Designing a minibinder against a bacterial cupin

Cupin target sequence: MSTVMKKSFDNPDEVRAPDKANVSVCDLGGIAAAKLVLQPGWSWETCVKPMVGGESCQAKHVGTVISGQMAAKHNDGTEQVFGPGDVYVIEPGHNGWVVGNEEVIAFEFNSTAAQTYAKTD

Starting minibinder sequence: QRVVSIEVSPELASMAELISVLRADLEEEFKPDEYEFLQELYRKRDEDGKYTPVIFFFRRKSDGALIRIAFYFREIAPNRFKLERVEN

Modelled complex:
Amino acid sequence: MSTVMKKSFDNPDEVRAPDKANVSVCDLGGIAAAKLVLQPGWSWETCVKPMVGGESCQAKHVGTVISGQMAAKHNDGTEQVFGPGDVYVIEPGHNGWVVGNEEVIAFEFNSTAAQTYAKTD
Amino acid sequence: QRVVSIEVSPELASMAELISVLRADLEEEFKPDEYEFLQELYRKRDEDGKYTPVIFFFRRKSDGALIRIAFYFREIAPNRFKLERVEN
């Protein structure tokens, strides 16, 4: 493993684009980094669930919002809205969506969503 | 076997341009009144390290079938790709 490794989201290892979303993934040798670009009207339930199935997203998210507003609601009823500069952890068993009319840009690190977002395997 | 008519120029300038062309062509074939677009997937390398796949997923509305169409590109030079195989 290289002790100092660099990749760029301009040349990602993988891009997954379900409806209203673009998720660019860089694999850093055991750590996945993702850039999320989410359009207004995006939600996991309407844009991702049709592809992957299930009652809720089972990925864990660790990240930060750069621009826009997004929300997550866990199956336990806990709900939060995230805006620029917020950092977040979202545990498995949630729905998420864009709030308002602005595009959301977020970065996530060591997230199971960064490795498995909208996969069909 | 359905023939997919896709005009892909050799040596397209970027993968983003390739994906855009493919998406537009597939939307002509897979009309939204009959098919729901689900996902585009790009991977820089497949598991064998040989190809750069671009994969599209649709749901056929009439019976719920998952439709997977994969375009396998070979990188012939840095950031230059040639379409080698299509699977559906």
């Amino acid at each position: 493993m290289s002790t100092v490794m660099k990749k760029s989201f301009d040349n990602p290892d993988e891009v997954r684009a379900p409806d209203k979303a673009n998720v660019s993934v860089c694999d850093l040798g055991g750590i996945a980094a993702a850039k999320l670009v989410l359009q207004p009207g995006w939600s996991w339930e309407t844009c991702v669930k049709p592809m992957v199935g299930g009652e809720s997203c089972q990925a864990k998210h660790v990240g930060t919002v750069i621009s826009g507003q997004m929300a997550a609601k866990h199956n336990d009823g806990t709900e939060q809205v995230f805006g620029p500069g917020d950092v977040y952890v979202i545990e498995p068993g949630h729905n998420g969506w864009v709030v308002g009319n602005e595009e959301v840009i977020a970065f996530e690190f060591n997230s199971t969503a960064a490795q498995t977002y909208a996969k069909t395997d | 076997q359905r023939v997919v008519s896709i005009e892909v120029s050799p040596e397209l300038a970027s993968m983003a341009e390739l994906i855009s062309v493919l998406r537009a062509d597939l939307e002509e074939e897979f009309k939204p009144d009959e098919y729901e677009f689900l996902q585009e997937l790009y991977r820089k390398r497949d598991e064998d390290g040989k190809y750069t796949p671009v994969i599209f997923f649709f749901r056929r509305k009439s019976d719920g079938a998952l439709i997977r169409i994969a375009f396998y590109f070979r990188e012939i030079a840095p950031n230059r790709f040639k379409l080698e195989r299509v699977e559906n």

Every structure and binding outcome here is a computed prediction, and nothing has been measured.

What happens when the starting design, our first template, takes Glu36Ser/Phe37Met/Glu40Arg? In the binder's first strand, Glu36 has no lasting target contact, Phe37 grazes the target's Ala17, and Glu40 forms a backbone hydrogen bond with that same alanine. The variant is predicted to bind more weakly. Arg40 keeps the bond and leans against Ala17, while Ser36 and Met37 make no stable contact. These small shifts do not explain the decline.

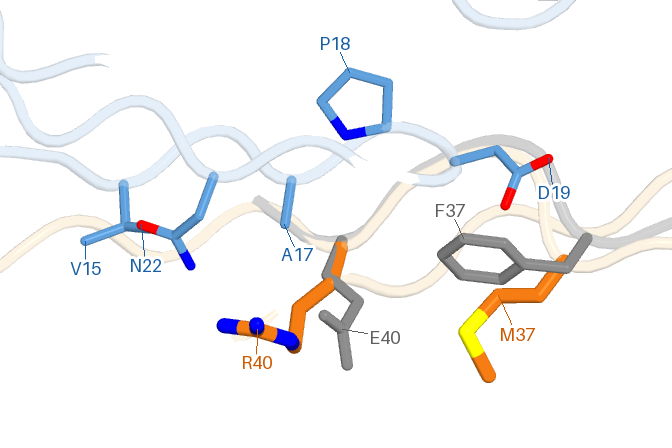
Glu40Arg and Phe37Met near target Ala17, Pro18 and Asp19, with old side chains in gray, new ones in orange and target residues in blue. Dashes in these pictures mark polar contacts in a single prediction; only those that persist from model to model count as bonds in the text.

Can the binder's Gln39, which rests against the target's Pro18 and Met51, be shortened by Gln39Asn? The calculation strongly disfavors this swap and finds no reliable placement for the binder. Asparagine keeps the amide but is one carbon shorter, so it may fall short of these nonpolar neighbors while bringing a polar group in among them.

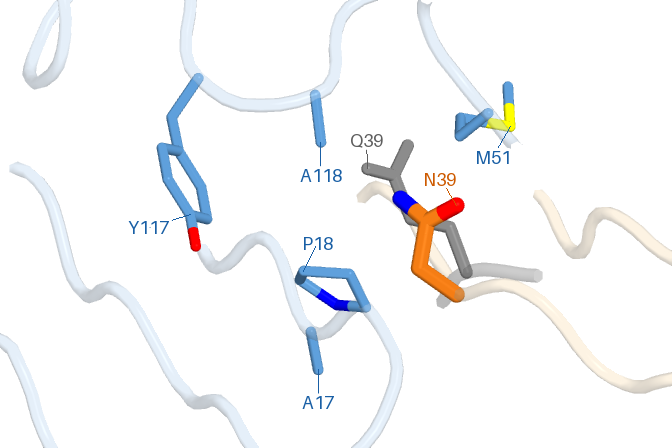
Gln39Asn, laid onto the template's pose, beside target Pro18 and Met51.

How does Arg43Lys fare, given that the binder's Arg43 lies against the target's Glu14 and forms a salt bridge with it? Predicted binding is about the same, and the template stands. Lys43 still lies along Glu14 but lacks the salt bridge, which suggests that this charge pair contributes little.

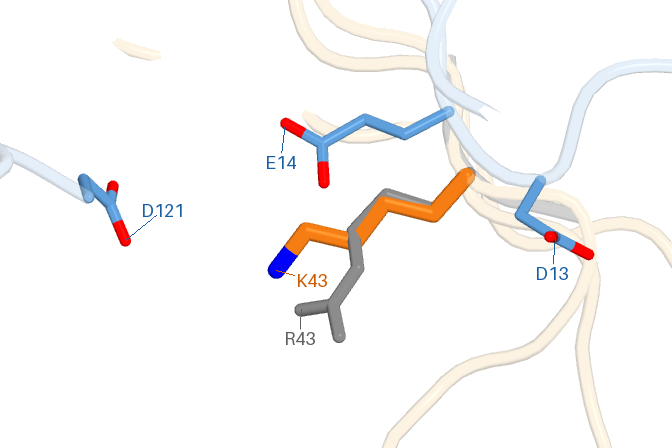
Arg43Lys with target Asp13, Glu14 and Asp121.

What about Phe37Leu/Leu38Met/Lys44Met? Binder Phe37 only brushes target Ala17, but Leu38 sits on Pro50 and Met51 in a target helix. Lys44, in the loop after the binder's first strand, nestles against target Asn11 and Asp13, hydrogen-bonds to both backbones and forms a salt bridge with Asp13.

This variant is disfavored by the calculation. Leu37 has no lasting contact, Met38 reaches only Met51, and Met44 retains just the backbone bond to Asp13. The binder's Leu41 also leaves target Glu14, and its Arg59 loses a hydrogen bond to target Pro50. Removing lysine's charge is a plausible cause, though the swaps cannot be separated.

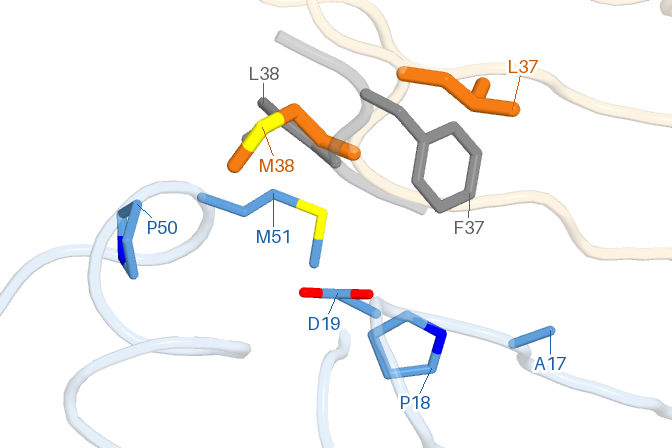
Leu38Met and Phe37Leu near target Ala17, Pro50 and Met51.

Does Tyr42Met matter, where the binder's Tyr42 touches the target's Val15 and pairs with it backbone to backbone? The calculation sees little difference, so the template keeps its tyrosine. Met42 preserves both interactions. Apparently another nonpolar side chain can cover the valine as well as the aromatic ring does.

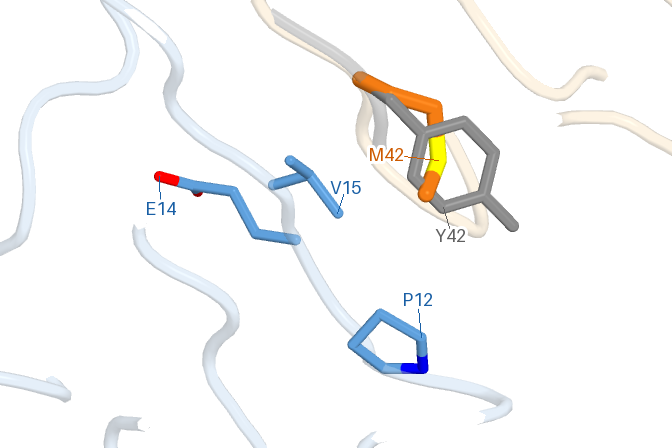
Tyr42Met with target Pro12, Glu14 and Val15.

What does Phe37Trp/Lys44Leu/Phe57Leu do? It enlarges the binder residue that skims target Ala17, replaces the lysine bound to Asn11 and Asp13, and shrinks Phe57, which reaches from the binder's second strand to target Met51 and Thr120. Binding is predicted to be much weaker. No dependable model of the complex emerges, so there are no new contacts to read. Losing a salt bridge and an aromatic contact together may be too much, and the bulky tryptophan could also contribute.

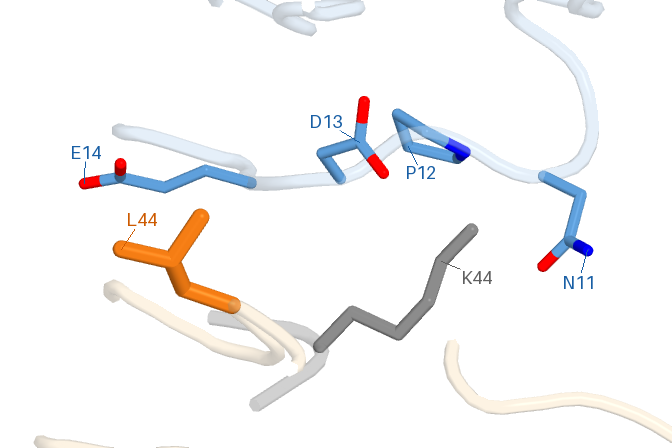
Lys44Leu with target Asn11, Pro12, Asp13 and Glu14.

How does the binder respond to Glu40Ile/Lys44His/Arg59Met? Its Glu40 pairs with the backbone of target Ala17, its Lys44 holds Asn11 and Asp13, and its second-strand Arg59 donates a hydrogen bond to the backbone of Pro50. The combination is heavily disfavored by the calculation, which leaves the binder's position uncertain. Histidine is shorter than lysine and usually uncharged, and methionine cannot replace arginine as a donor, so polar anchors may have gone from both ends of the site.

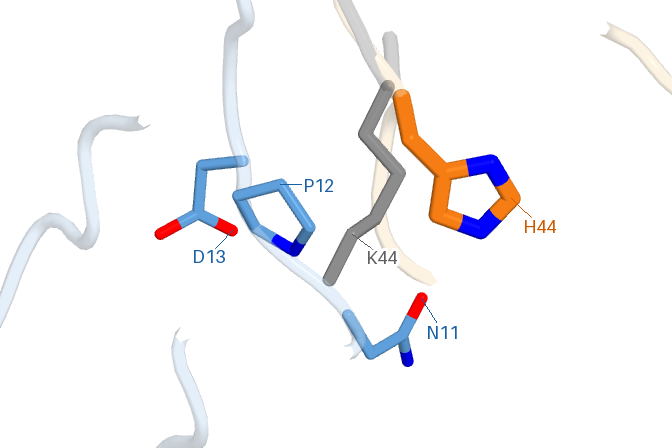
Lys44His with target Asn11, Pro12 and Asp13.

Binder Leu41 lies against target Glu14 and Arg16, so what would a polar residue do there, as in Leu41Asn? The variant is predicted to bind more weakly. Asn41 touches Arg16 but not Glu14, and a new contact between binder Glu40 and target Ala17 does not compensate. Charged side chains have nonpolar stems, and leucine probably covers these better than asparagine can.

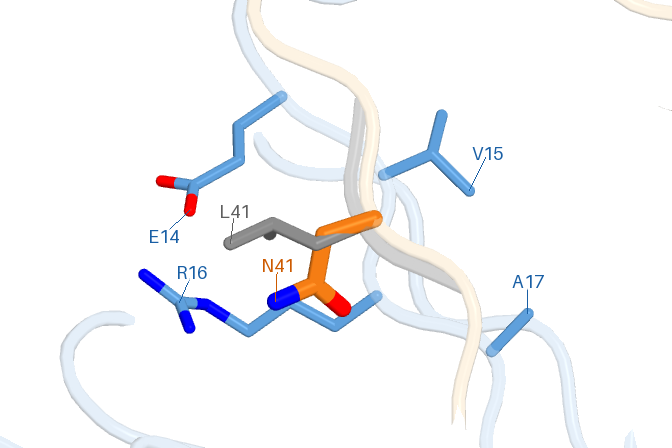
Leu41Asn with target Glu14, Val15, Arg16 and Ala17.

Can nonpolar residues be traded for one another in Leu38Phe/Leu41Ile/Phe57Ile? In the template, Leu38 meets target Pro50 and Met51, Leu41 meets Glu14 and Arg16, and Phe57 meets Met51 and Thr120. Predicted binding falls sharply. Phe38 keeps its partners and adds a backbone bond to target Asp19, but Ile41 loses Glu14, and Ile57 leaves Met51 and scarcely reaches Thr120. The binder's Arg59 also loses its bond to Pro50. Shape seems to matter as well as hydrophobicity.

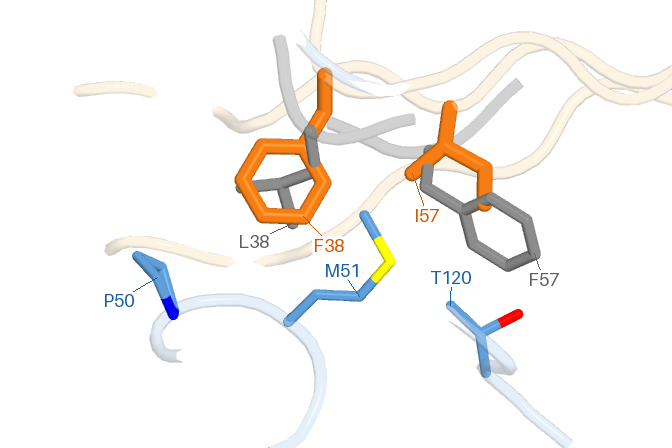
Leu38Phe and Phe57Ile with target Pro50, Met51 and Thr120.

What if Phe57Lys alone puts a charge in place of the binder's ring against target Met51 and Thr120? The calculation disfavors it by a wide margin. Lys57 hydrogen-bonds to Thr120 but no longer covers Met51, while binder Leu38 slips off Pro50 and Leu41 off Glu14. The ring probably helps seat its neighbors, a job that the new hydrogen bond cannot do.

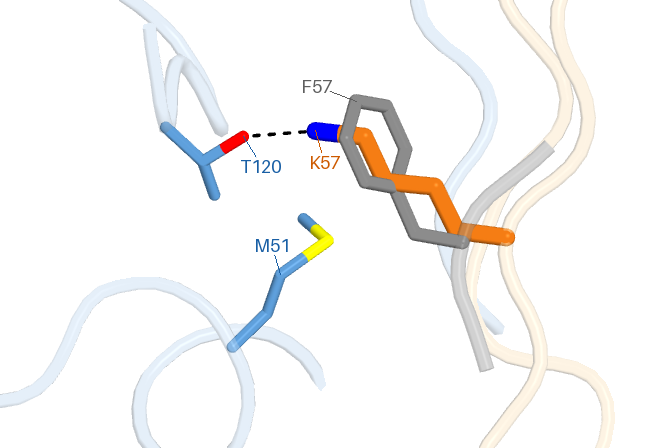
Phe57Lys with target Met51 and Thr120.

Where does Leu38Ala/Glu40Gln/Lys44Glu lead? The binder's Leu38 covers target Pro50 and Met51, its Glu40 is backbone-paired with Ala17, and its Lys44 grips Asn11 and Asp13. The variant is predicted to bind far more weakly, with no trustworthy bound arrangement. Alanine offers little surface to the target helix, and Glu44 would set a negative charge beside Asp13. Either could be responsible, and the effect of Gln40 is unknown.

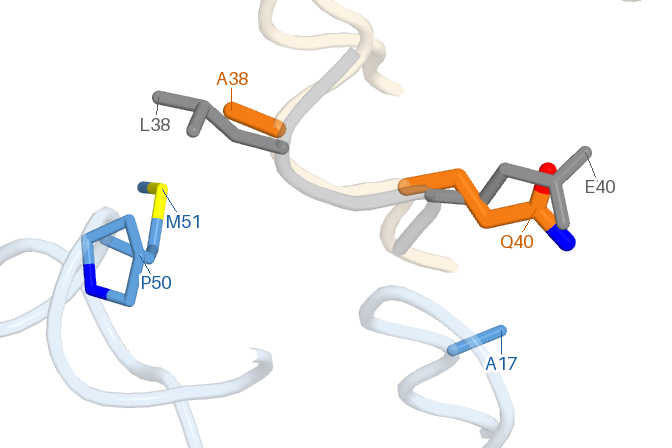
Leu38Ala and Glu40Gln, laid onto the template's pose, near target Ala17, Pro50 and Met51.

What comes of Gln39Met, which changes the binder residue resting on target Pro18 and Met51? This variant is predicted to bind more tightly and becomes the template. Met39 keeps both partners and also reaches target Ala17 and Ala118. Binder Glu40 now leans on Ala17 too, while Arg43 gives up its salt bridge to Glu14. Together with the asparagine result, this suggests a nonpolar hollow that rewards reach and suits a thioether better than an amide.

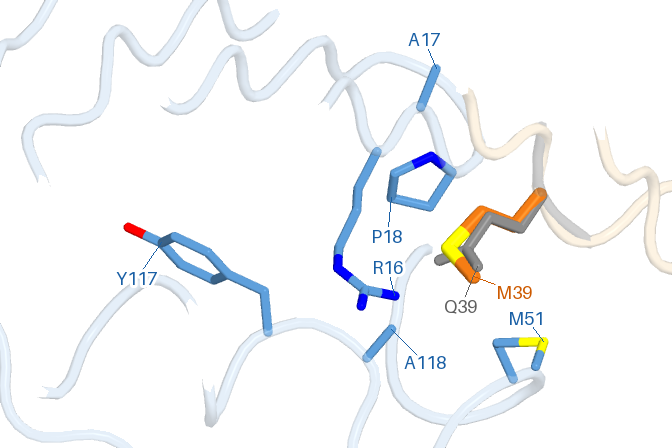
Gln39Met with target Ala17, Pro18, Met51 and Ala118.

With Met39 in place, how does Leu38Met/Arg43Tyr/Lys44Ser compare? Binder Leu38 still touches target Pro50 and Met51, Arg43 lies along Glu14, and Lys44 binds Asn11 and Asp13. Weaker binding is predicted. Met38 and Tyr43 keep those partners, and binder Leu66 gains contact with Met51. Ser44 touches Asp13 and hydrogen-bonds to its backbone, but the salt bridge and the hold on Asn11 are gone, as is binder Leu41's contact with Glu14. Serine probably lacks the necessary length and charge, although the other swaps may share the blame.

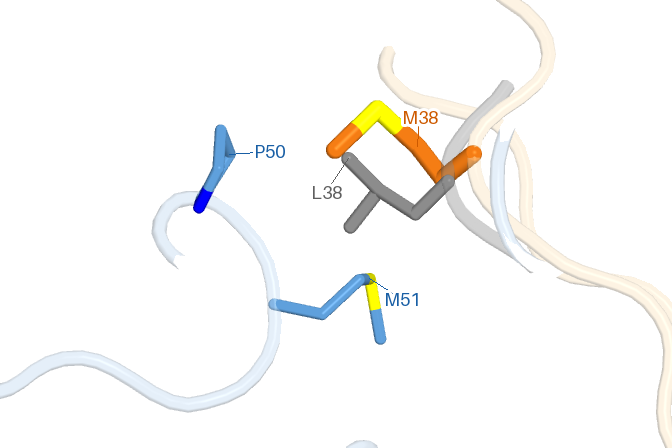
Leu38Met with target Pro50 and Met51.

What happens with the consecutive swaps Glu40Lys/Leu41Ser/Tyr42Ile? In the template, Glu40 pairs with and touches target Ala17, Leu41 covers Glu14 and Arg16, and Tyr42 touches Glu14 and Val15 while pairing with the valine's backbone. The calculation strongly disfavors the variant. Lys40 behaves like the glutamate, Ser41 trades its packing for a hydrogen bond to Glu14, and Ile42 retains only the backbone bond. Given the earlier asparagine at 41, losing the leucine is a likely contributor.

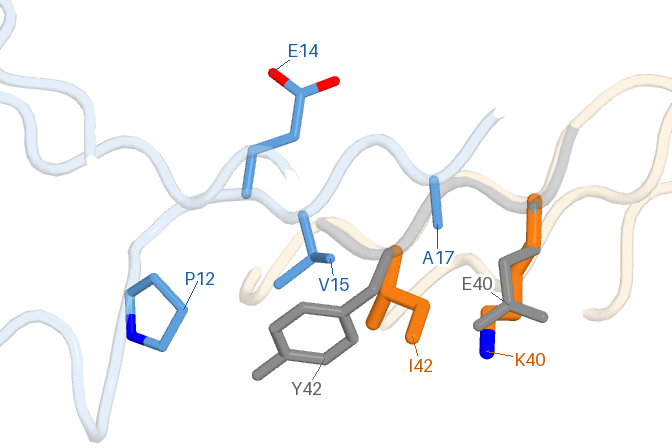
Tyr42Ile and Glu40Lys with target Glu14, Val15 and Ala17.

How about the conservative set Leu38Met/Arg43Lys/Phe57Leu? The template's Leu38 contacts target Pro50 and Met51, its Arg43 contacts Glu14, and its Phe57 now contacts only Met51. Binding is predicted to weaken greatly. All those contacts survive, and Met38 adds a backbone bond to target Asp19, so the contacts offer no explanation. Because Arg43Lys alone was neutral on the earlier template, suspicion falls on the two swaps beside Met51.

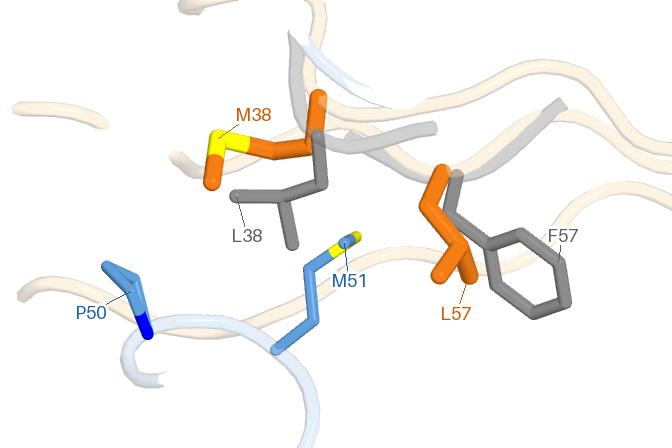
Leu38Met and Phe57Leu with target Pro50 and Met51.

What is the effect of Ile19Lys31-region changes joined to a strand swap, in Ile19Arg/Lys31Pro/Tyr42Ile? Ile19, in the binder's first helix, and Lys31, in a loop, have no lasting target contact, while Tyr42 touches target Glu14 and Val15 and pairs with the latter's backbone. The variant is favored by the calculation and takes over as the template.

Arg19 forms a hydrogen bond with target Asn22, and Ile42 both pairs with and rests on Val15. Binder Phe57 regains Thr120, while Glu40 stops leaning on Ala17. Pro31 stays clear of the target but might stiffen its loop. The added bond may help, and isoleucine suits strands, but no swap can be credited alone, especially as Ile42 also appeared in a disfavored variant.

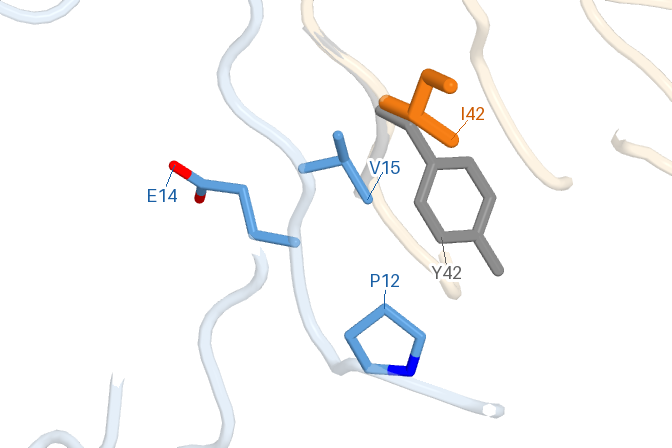
Tyr42Ile with target Pro12, Glu14 and Val15.

What does Glu40Ala do, when the binder's Glu40 engages target Ala17 only through its backbone? The variant is predicted to bind more weakly, and the template is unchanged. Ala40 makes the same hydrogen bond, so the contacts leave this unexplained. The glutamate may support the binder's own strand or its overall charge balance.

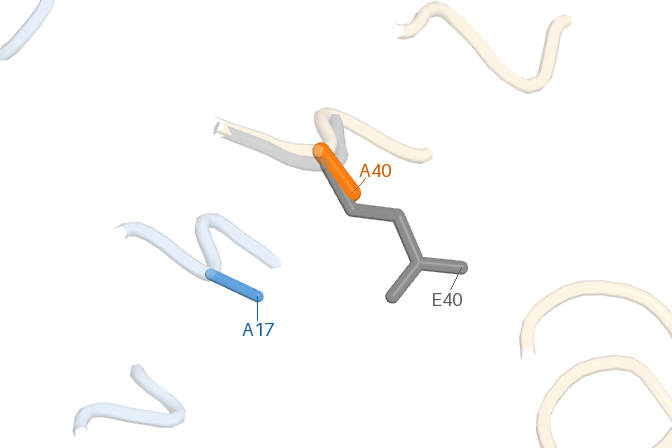
Glu40Ala beside target Ala17.

The best design overall carries Ile19Arg/Lys31Pro/Gln39Met/Tyr42Ile. It is predicted to bind more tightly than the starting design, and its interface is modelled with confidence.

Final minibinder sequence: QRVVSIEVSPELASMAELRSVLRADLEEEFPPDEYEFLMELIRKRDEDGKYTPVIFFFRRKSDGALIRIAFYFREIAPNRFKLERVEN

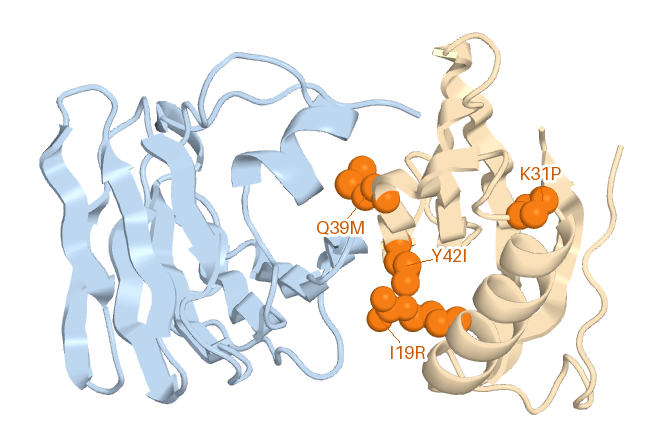
The final complex, with the target in pale blue, the binder in pale orange and side chains that differ from the start as orange spheres.

For this cupin, the predictions favor a binder strand whose positions 40, 42 and 44 pair with the backbone of target Ala17, Val15 and Asp13. Around target Met51 they favor well-fitted nonpolar side chains: leucine at 38, phenylalanine at 57 and methionine at 39, the only swap to improve the prediction by itself. Leucine is preferred at 41, against target Glu14, and glutamate at 40. Position 42 accepts tyrosine, methionine or isoleucine over target Val15, and 43 accepts arginine or lysine, with the arginine forming salt bridges to target Glu14 and Asp121 in the final model.

At the edges, the favored design uses Lys44 to hold target Asn11 and Asp13, Arg59 to reach the backbone of Pro50, and Arg19 to reach Asn22, though none was tested by a lone swap. The predictions argue against short polar residues at 39 or 41, against replacing the ring at 57, and against giving up the lysine at 44, since every variant that did so was disfavored. Here, a hydrogen bond gained at the cost of nonpolar packing tends to be a poor trade.